# Recognition of an Actinomycete DNA-Binding Protein by a Minibinder

The starting design is a 92-residue minibinder that rests three helices and its N-terminal loop against a DNA-binding protein from Actinomycetes. The target sequence may represent a single domain of that protein.

Target: MTDGHPDLAGYREGLAAGELRAQRCGGCARMCWPPRPACPRCGCPDTSWERLPDAGELFTWTVVAHTRLAGFQDAVPYPVGMIALPGAGIRMIGRIAAPAAELAIGMPVRWTFAGSPAGGRRPVWTPAPAGREESR

Starting binder: GRPFFFFKIGGKTMKDLIEFMRDYAEKALKMNVNSPAYKEIEKRLLENAKTSADVLYILQEVKDKYPAEENPSTFIELMYEVQEFLEALEEQ

Co-folded model of the target and the binder:
């Protein structure tokens, strides 16, 4: 019964390198989040860790007005969202580093890392620049 | 080298998580902690969760199983609070 736990090494190695990762199923090629010992879609136990696409879509969001977390009492209110990742079929939950007034369902967001009130750095999501020509 | 551990959750730590989660869900979020969805969360946490990844998996799976029972915004708040609680334990 020691088998069946997901290998979290790839995820944590990604965080240490400034990279957010999720599992990719070796059987059906879909991405999986949160980590599982086998693909919840096809049952295949062979998964690898892959860097997420930089951007996702803000599927829905809310404002956290109350928290029980140590260190977060002065950070409320803050927005959190469910982010859908294009083509992957996964959704992730994260803090949104932007004022709630700037947020709209469907808008592009991207992951990055920021300081946490609990210390250390955490993945957060920010509005992505929409469609504009970037300097070269 | 050994750069990484699974974050295992022992029985005492699981009970602390369940108390934290229940207090937040009931008092801050005004969730019905006696709902079938919430009862399934606690049952599966006690019976099946061994790691922090299992906790997140169970929350997302139950949310998807009971889409009509809970306000999606409320579930997102709960999931985020639990996610950050687990991350803080990880840093010990």
């Amino acid at each position: 019964m020691t088998d069946g736990h997901p290998d979290l090494a790839g995820y944590r190695e990604g965080l240490a390198a400034g990279e957010l990762r999720a599992q990719r199923c070796g059987g059906c090629a879909r991405m999986c989040w949160p980590p599982r010992p086998a693909c919840p879609r096809c049952g295949c136990p062979d998964t690898s860790w892959e860097r997420l696409p930089d951007a996702g879509e803000l599927f829905t969001w809310t404002v956290v007005a109350h928290t029980r977390l140590a260190g977060f009492q002065d950070a409320v209110p803050y927005p959190v969202g469910m982010i859908a990742l294009p083509g992957a079929g996964i959704r992730m939950i994260g803090r949104i580093a932007a004022p709630a007034a700037e947020l709209a369902i469907g808008m592009p967001v991207r992951w990055t890392f920021a300081g946490s009130p609990a210390g250390g750095r955490r993945p957060v999501w920010t509005p992505a620049p929409a469609g504009r020509e970037e300097s070269r | 080298g050994r750069p990484f551990f699974f974050f295992k959750i022992g029985g005492k730590t699981m009970k602390d998580l369940i108390e934290f989660m229940r207090d937040y869900a009931e008092k801050a979020l005004k969730m019905n902690v006696n709902s079938p969805a919430y009862k399934e969360i606690e049952k599966r946490l006690l019976e099946n969760a061994k790691t922090s990844a299992d906790v997140l998996y169970i929350l997302q799976e139950v949310k998807d199983k009971y889409p009509a029972e809970e306000n999606p915004s409320t579930f997102i708040e709960l999931m985020y609070e639990v996610q950050e609680f687990l991350e803080a334990l990880e840093e010990q």

All structures here are computed, and every statement about binding is a prediction drawn from a modeled interface, not a measurement.

The binder's helix 4 makes the most extensive contact, laying Ile76, Met79 and Tyr80 on the target's strands while its glutamates reach the target's Thr67 and Arg122. Helix 1 meets the target loop from His66 to Leu69, and helix 3 covers the target's Pro34 to Arg36. In the N-terminal loop, Phe4 and Phe6 touch the target's Arg12 and Leu8, respectively.

Each mutant is made from, and compared with, the reference: the best design up to that point, initially the starting binder.

## The target's strands and flanking loops

For Y80L, the model expects binding to fall sharply. Tyr80, in the binder's helix 4, spreads over the target's Tyr78, Val80, Ile93, Gly94 and Arg95. With leucine, the model finds no reliable placement for the binder. A short, branched side chain with no polar tip may be a poor match for this mixture of nonpolar and polar groups.

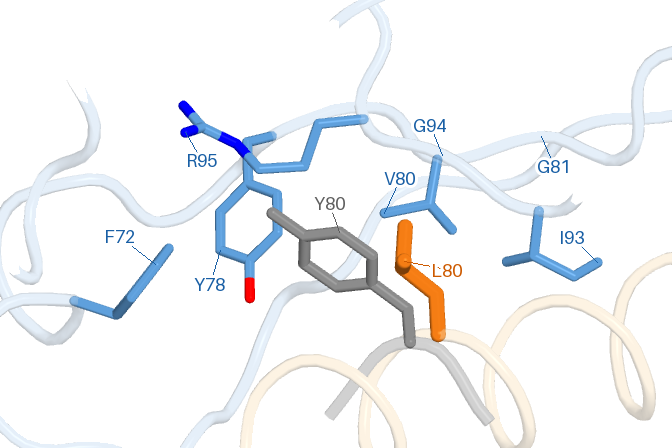
Y80L near the target's Tyr78, Val80, Ile93 and Arg95, with the old side chain in gray, the new one in orange and target residues in blue. Only one of the repeated predictions is pictured each time, with dashes for its possible hydrogen bonds; some don't hold up in repeat predictions, and the text doesn't count them.

If Y24T is applied to the binder, predicted binding goes down. Tyr24 in helix 1 hydrogen-bonds to the backbone of the target's His66 and lies against Thr67 and Arg68. Threonine only grazes Arg68, and the binder's Glu81 also stops packing against the target's Thr67. Threonine keeps a hydroxyl group, but probably holds it too close to the helix to reach the loop.

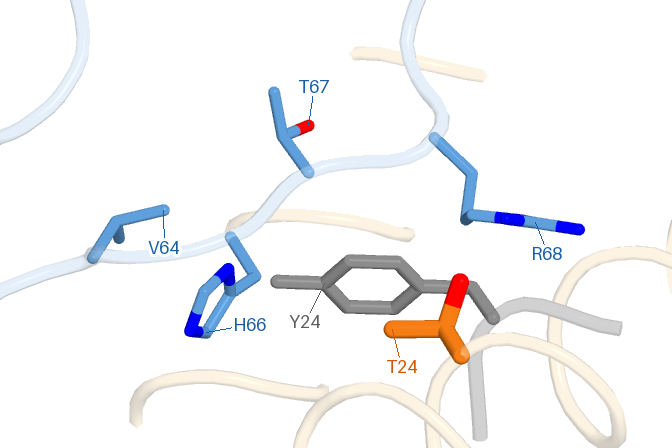
Y24T beside the target's His66, Thr67 and Arg68.

After A53V, the binder is predicted to bind more loosely. Ala53 in helix 3 sits against the target's Pro35, whereas valine meets Pro34. Elsewhere, the binder loses Phe20's contact with the target's Arg68, Asp64's salt bridge to Arg91 and Glu81's packing on Thr67. These scattered losses suggest that the extra bulk nudges the whole binder out of register.

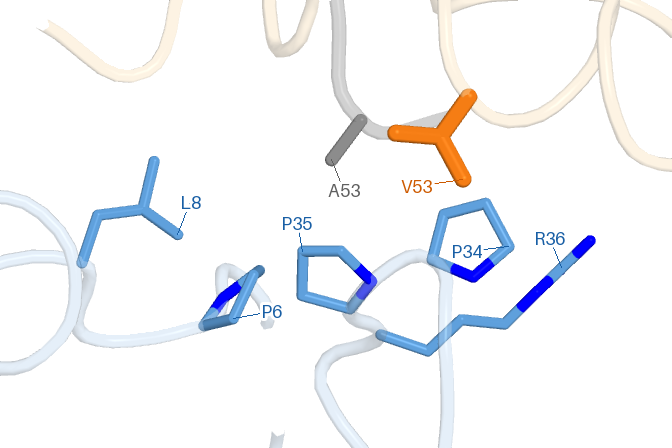
A53V with the target's Leu8, Pro34, Pro35 and Arg36.

The L56K mutant is predicted to be a far worse binder than the reference. Leu56, a turn further along helix 3, rests on the target's Pro34, and the lysine mutant has no well-defined binding mode. A proline ring offers a nonpolar surface that suits leucine, but nothing to compensate a positive charge, which may explain the loss.

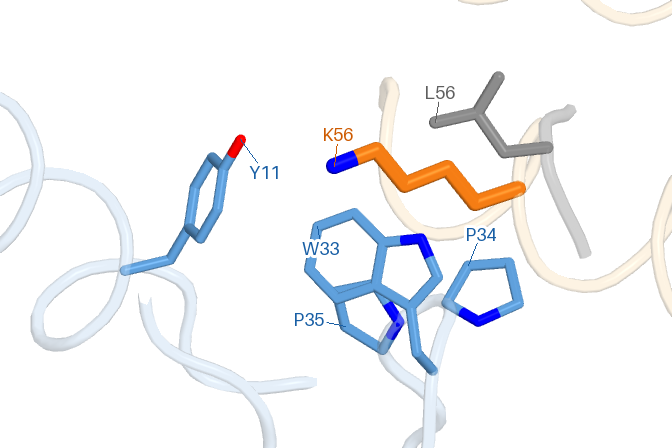
L56K, overlaid on the reference pose, near the target's Trp33, Pro34 and Pro35.

## Helix 4, from the strands to Arg122

Carrying I76W, the modeled complex appears much less stable than the reference. The binder's Ile76 fits among the target's Thr60, Thr62, Met82 and Ile93. With tryptophan, the arrangement of the two proteins becomes uncertain. The large, rigid indole is probably more than this space can hold while the helix stays seated.

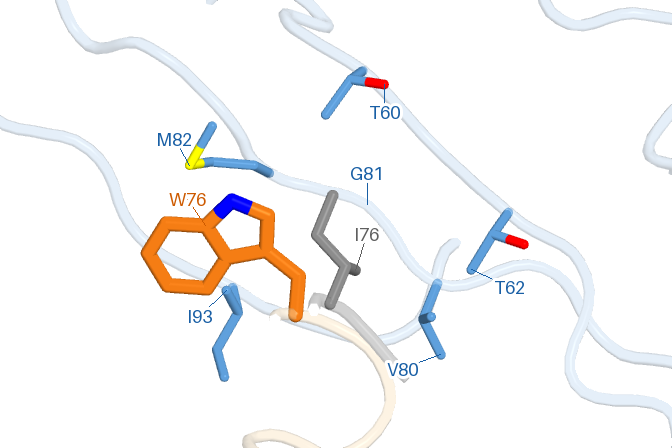
I76W among the target's Thr60, Thr62, Met82 and Ile93.

For E84D, the model expects binding to drop steeply. The binder's Glu84 lays its side chain against the target's Leu69 and Phe72 and forms a salt bridge with Arg122. The aspartate mutant cannot be placed with confidence. Since the charge is unchanged, reach is the likely issue: one methylene fewer means less nonpolar surface and a carboxylate held closer to the helix.

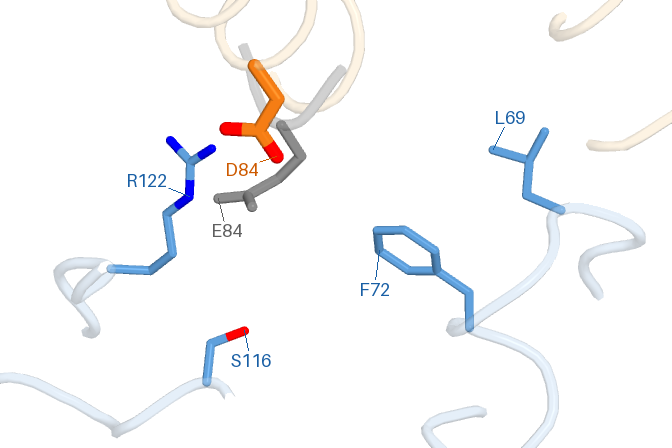
E84D with the target's Leu69, Phe72 and Arg122.

If Q83P is applied, predicted binding goes down sharply. The binder's Gln83 only brushes the target's Ile93, yet with proline no dependable complex emerges. So light a contact hardly accounts for the result. More plausibly, proline, which lacks a backbone amide hydrogen, distorts helix 4 between Tyr80 and Glu84.

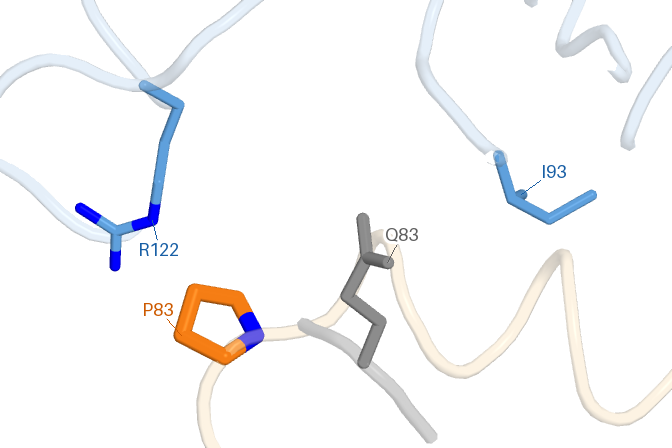
Q83P, overlaid on the reference pose, near the target's Ile93 and Arg122.

## Around the His66 loop, Tyr78 and Pro34

After A28K, the binder is expected to hold the target more loosely. Ala28 in helix 1 just reaches the target's His66, and lysine makes fuller contact with it. However, the binder's Phe20 no longer packs against the target's Arg68, nor its Glu81 against Thr67. The longer side chain may gain its contact by unsettling others along the same loop.

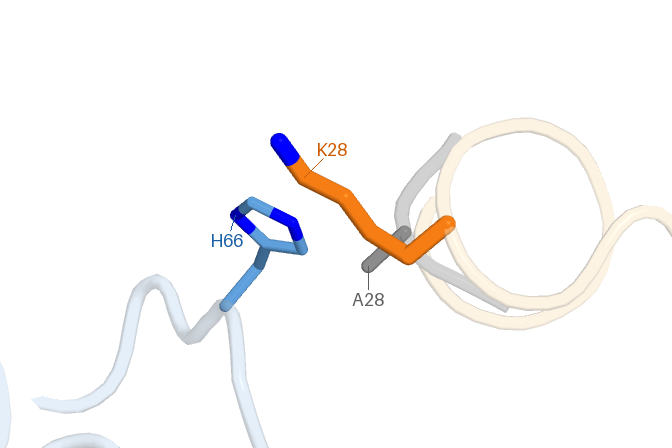
A28K next to the target's His66.

The Y80E mutant is predicted to bind far worse than the reference. Glutamate replaces the binder tyrosine that covers the target's Tyr78, Val80 and Ile93, and the model settles on no trustworthy pose. Although the target's Arg95 is nearby, stripping water from a carboxylate over these largely nonpolar residues may cost more than any attraction repays.

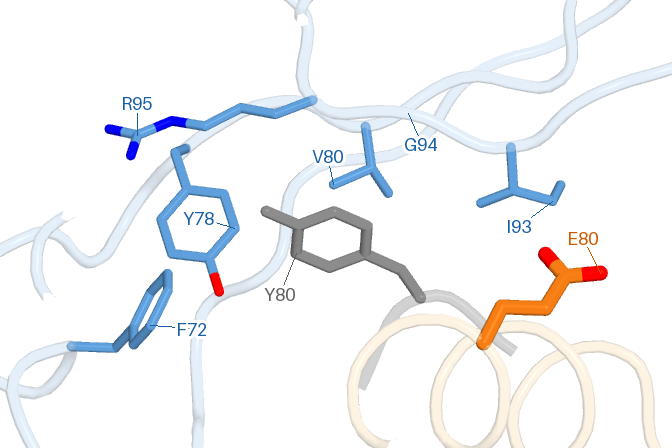
Y80E, overlaid on the reference pose, with the target's Tyr78, Val80, Ile93 and Arg95.

Carrying E81I, the computed complex appears less stable than the reference. Glu81 in helix 4 hydrogen-bonds to the target's Thr67 and the backbone of Arg68, and packs against Thr67 and Leu69. Isoleucine retains only the Leu69 contact. The binder's Glu77 also parts from the target's Thr62, and its Glu84 from Leu69 and Phe72. Hydrogen bonds accepted by Glu81 therefore seem to help position the neighboring turns of helix.

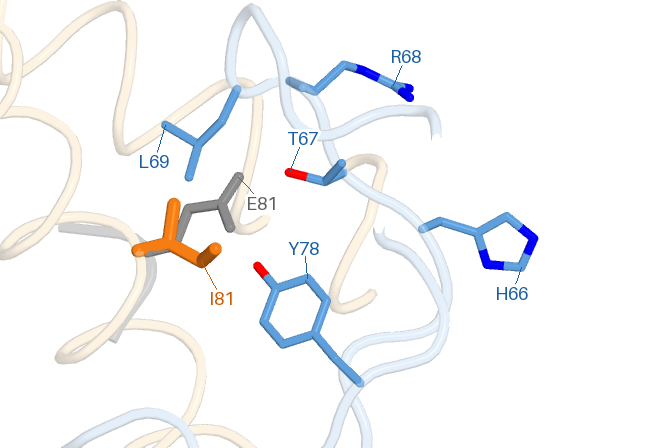
E81I beside the target's Thr67, Arg68 and Leu69.

For D54L, the model expects binding to fall steeply. Asp54 in the binder's helix 3 has no persistent contact with the target, yet the leucine mutant lacks a convincing binding mode. The contacts do not explain this. Aspartate may support the binder's own structure, but that is conjecture.

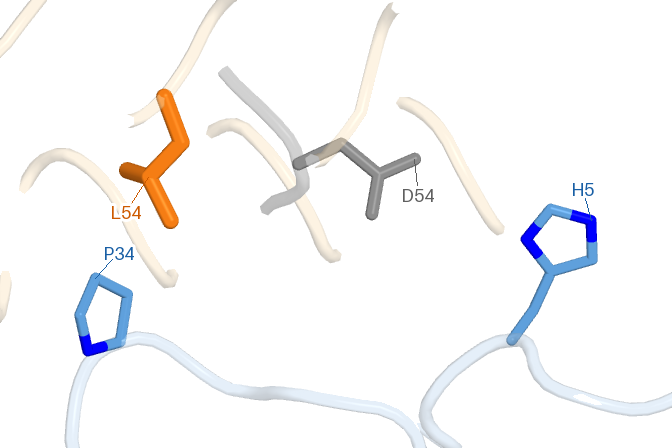
D54L, overlaid on the reference pose, near the target's His5 and Pro34.

## The contact face of helix 4

If E77K is applied to the binder, predicted binding goes up. Glu77 packs against the target's Thr62, and lysine does the same, so the contacts reveal no cause. One possibility is that lysine relieves repulsion within the glutamate-rich helix 4, where it lies one turn from Glu81. E77K is carried forward, and this mutant becomes the reference.

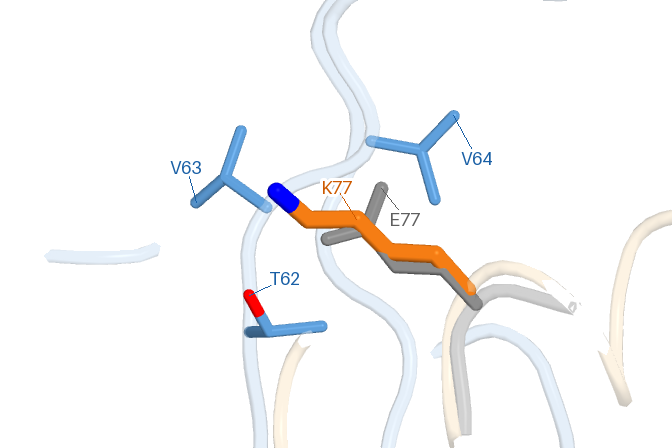
E77K with the target's Thr62, Val63 and Val64.

After I76L, the binder is predicted to bind about as before. In the new reference, Ile76 touches the target's Thr62, Val80, Met82 and Ile93. Leucine gives up Met82, keeps the others and adds Thr60, Trp61 and Gly81. Together with the tryptophan result, this suggests that the site tolerates different branching in a medium-sized aliphatic side chain, but not much more bulk. The reference keeps isoleucine.

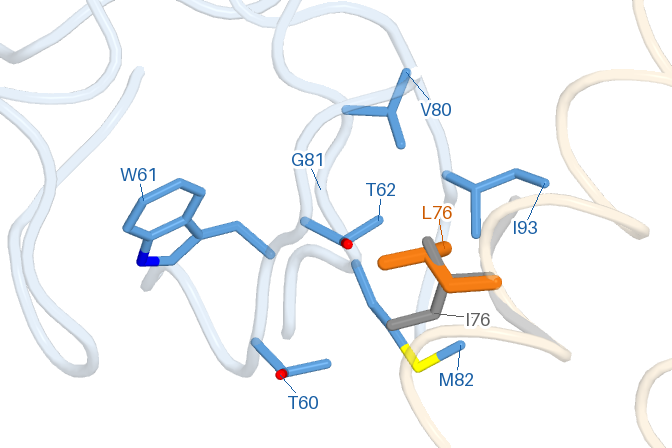
I76L among the target's Thr60, Trp61, Thr62, Val80, Met82 and Ile93.

The A88D mutant is predicted to be about as good a binder as the reference. The binder's Ala88 has no lasting target contact, while aspartate forms a salt bridge with the target's Arg122. That arginine already pairs with the binder's Glu84, so another acidic partner may add little once the cost of displacing water is paid. The mutation is not retained.

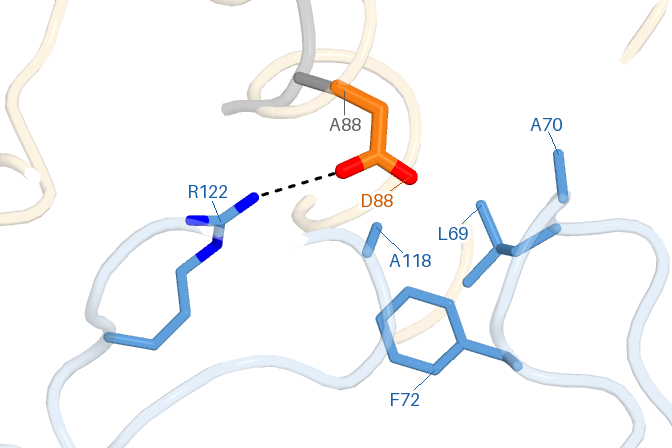
A88D near the target's Leu69, Phe72 and Arg122.

Carrying E84H, the modeled complex appears far less stable than the reference. Histidine keeps the contact with the target's Leu69 but loses both Phe72 and the salt bridge to Arg122. The binder's Phe85 now meets Leu69 and its Glu87 pairs with Arg122, without making up the difference. Taken with E84D, this implies that position 84 needs glutamate's length and charge together.

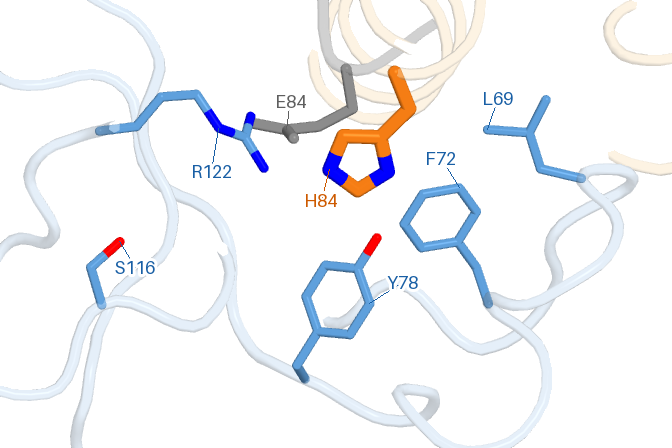
E84H with the target's Leu69, Phe72 and Arg122.

For Y80Q, the model expects binding to hold roughly steady. Glutamine loses tyrosine's contacts with the target's Ile93, Gly94 and Arg95, but still packs against Tyr78 and Val80 and adds a hydrogen bond to Tyr78. The binder's Phe85 also gains contact with the target's Leu69. An aromatic ring thus appears dispensable. Tyrosine and glutamine share a neutral polar tip that leucine and glutamate lack, although those two were tested without E77K, so the comparison is imperfect. Tyr80 stays in the reference.

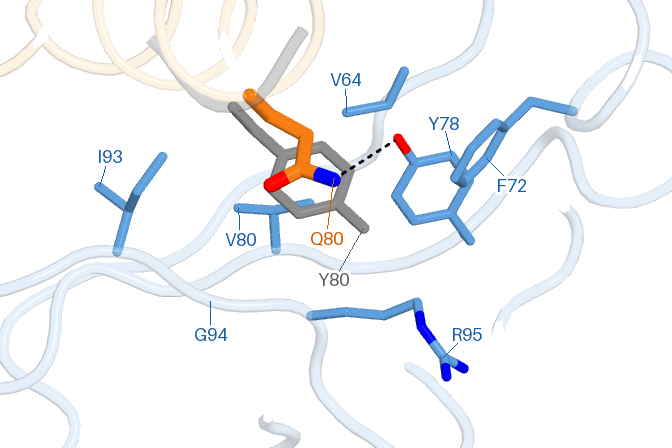
Y80Q with the target's Tyr78, Val80, Ile93 and Arg95.

## The binder's N-terminal loop and the target's Thr67 region

If P3A is applied, predicted binding stays essentially flat. Pro3, in the binder's N-terminal loop, makes no regular contact with the target, and alanine merely skims the target's Leu15, Arg121 and Arg122. Neither the rigidity of proline nor these glancing contacts seem to matter much, and the reference is unchanged.

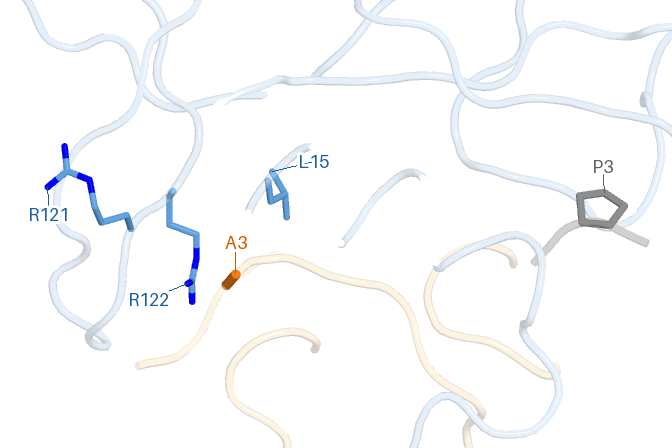
P3A near the target's Leu15, Arg121 and Arg122, with the reference binder overlaid on the mutant's pose.

After F6T, the binder is predicted to bind more tightly. In the reference, Phe6 packs against the target's Leu8, Tyr11 and Trp33, whereas threonine makes no sustained contact. The binder shifts, bringing its Thr51 against the target's Asp7 and its Ala53 against Asp7 and Leu8. Meanwhile, its Phe20 leaves the target's Leu69 and its Glu84 leaves Phe72. Removing the ring may let the start of helix 3 settle closer to the target, so even a well-packed hydrophobic residue could stand in the way of a better overall fit. F6T joins E77K in the reference.

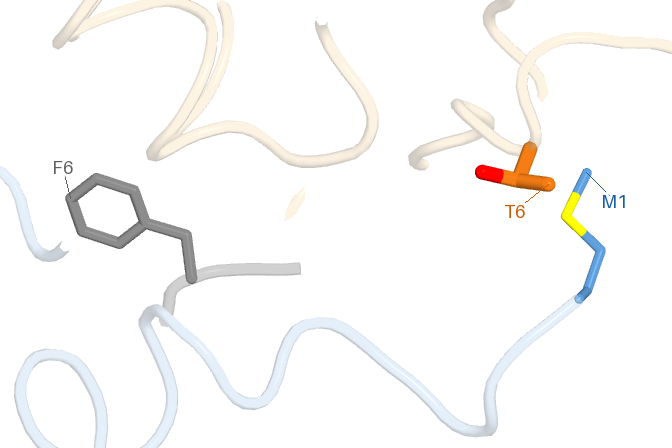
F6T near the target's Met1, with the preceding reference overlaid on the mutant's pose.

The E81R mutant is predicted to be a much worse binder than the reference. Here the binder's Glu81 hydrogen-bonds to the target's Thr67 and to the backbone of both Arg68 and Leu69. With arginine, no credible pose remains. Arginine is longer, donates hydrogen bonds instead of accepting them, and brings positive charge toward the target's Arg68. As with isoleucine, the missing carboxylate probably leaves this loop without a suitable partner.

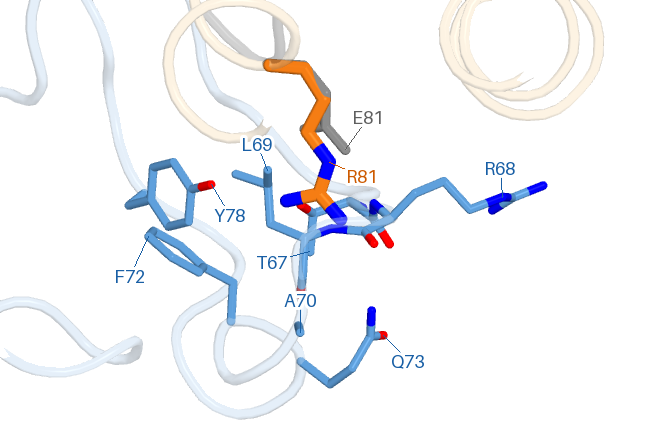
E81R, overlaid on the reference pose, beside the target's Thr67, Arg68 and Leu69.

## The assembled interface

The best design overall is F6T+E77K. It is predicted to bind far better than the starting design, and its interface is modeled with confidence.

Final binder: GRPFFTFKIGGKTMKDLIEFMRDYAEKALKMNVNSPAYKEIEKRLLENAKTSADVLYILQEVKDKYPAEENPSTFIKLMYEVQEFLEALEEQ

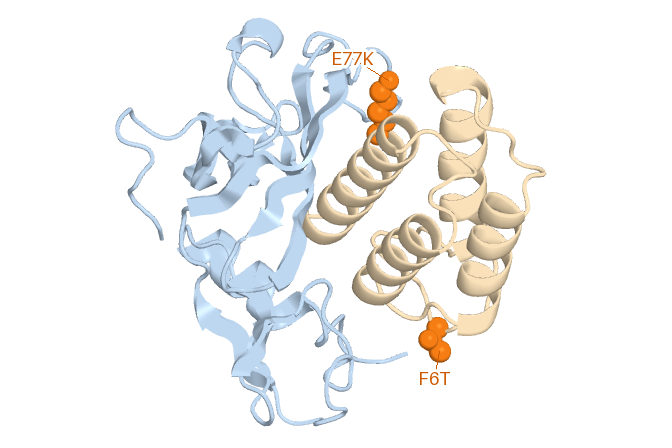
The whole final complex, with the target in pale blue, the binder in pale orange and the side chains that differ from the start as orange spheres.

In this complex, the binder's Thr51, Ser52 and Ala53 meet the target's Asp7 and Leu8. Its Gln83 hydrogen-bonds to the backbone of the target's Ile93, and its Glu87 forms salt bridges with the target's Arg12 and Arg122.

The predictions favor a binder anchored by helix 4. Over the target's strands, they call for a medium-sized aliphatic residue at binder position 76, isoleucine or leucine, and a neutral, polar-tipped one at 80, tyrosine or glutamine. They favor glutamate at 81, to hydrogen-bond to the target's Thr67–Leu69 loop, and at 84, to reach its Arg122. Lysine is preferred to glutamate at 77.

On the flanks, the model favors the binder's Tyr24 reaching the backbone of the target's His66, Leu56 resting on the target's Pro34, and small side chains at binder positions 28 and 53. It also prefers threonine to phenylalanine at 6, and aspartate to leucine at 54.

The changes it disfavors are excess bulk at close contacts, charges on the nonpolar patches, proline within helix 4, and shortening or replacing Glu81 and Glu84. An added contact is no guarantee of better predicted binding: what seems to matter is how well the whole binder sits.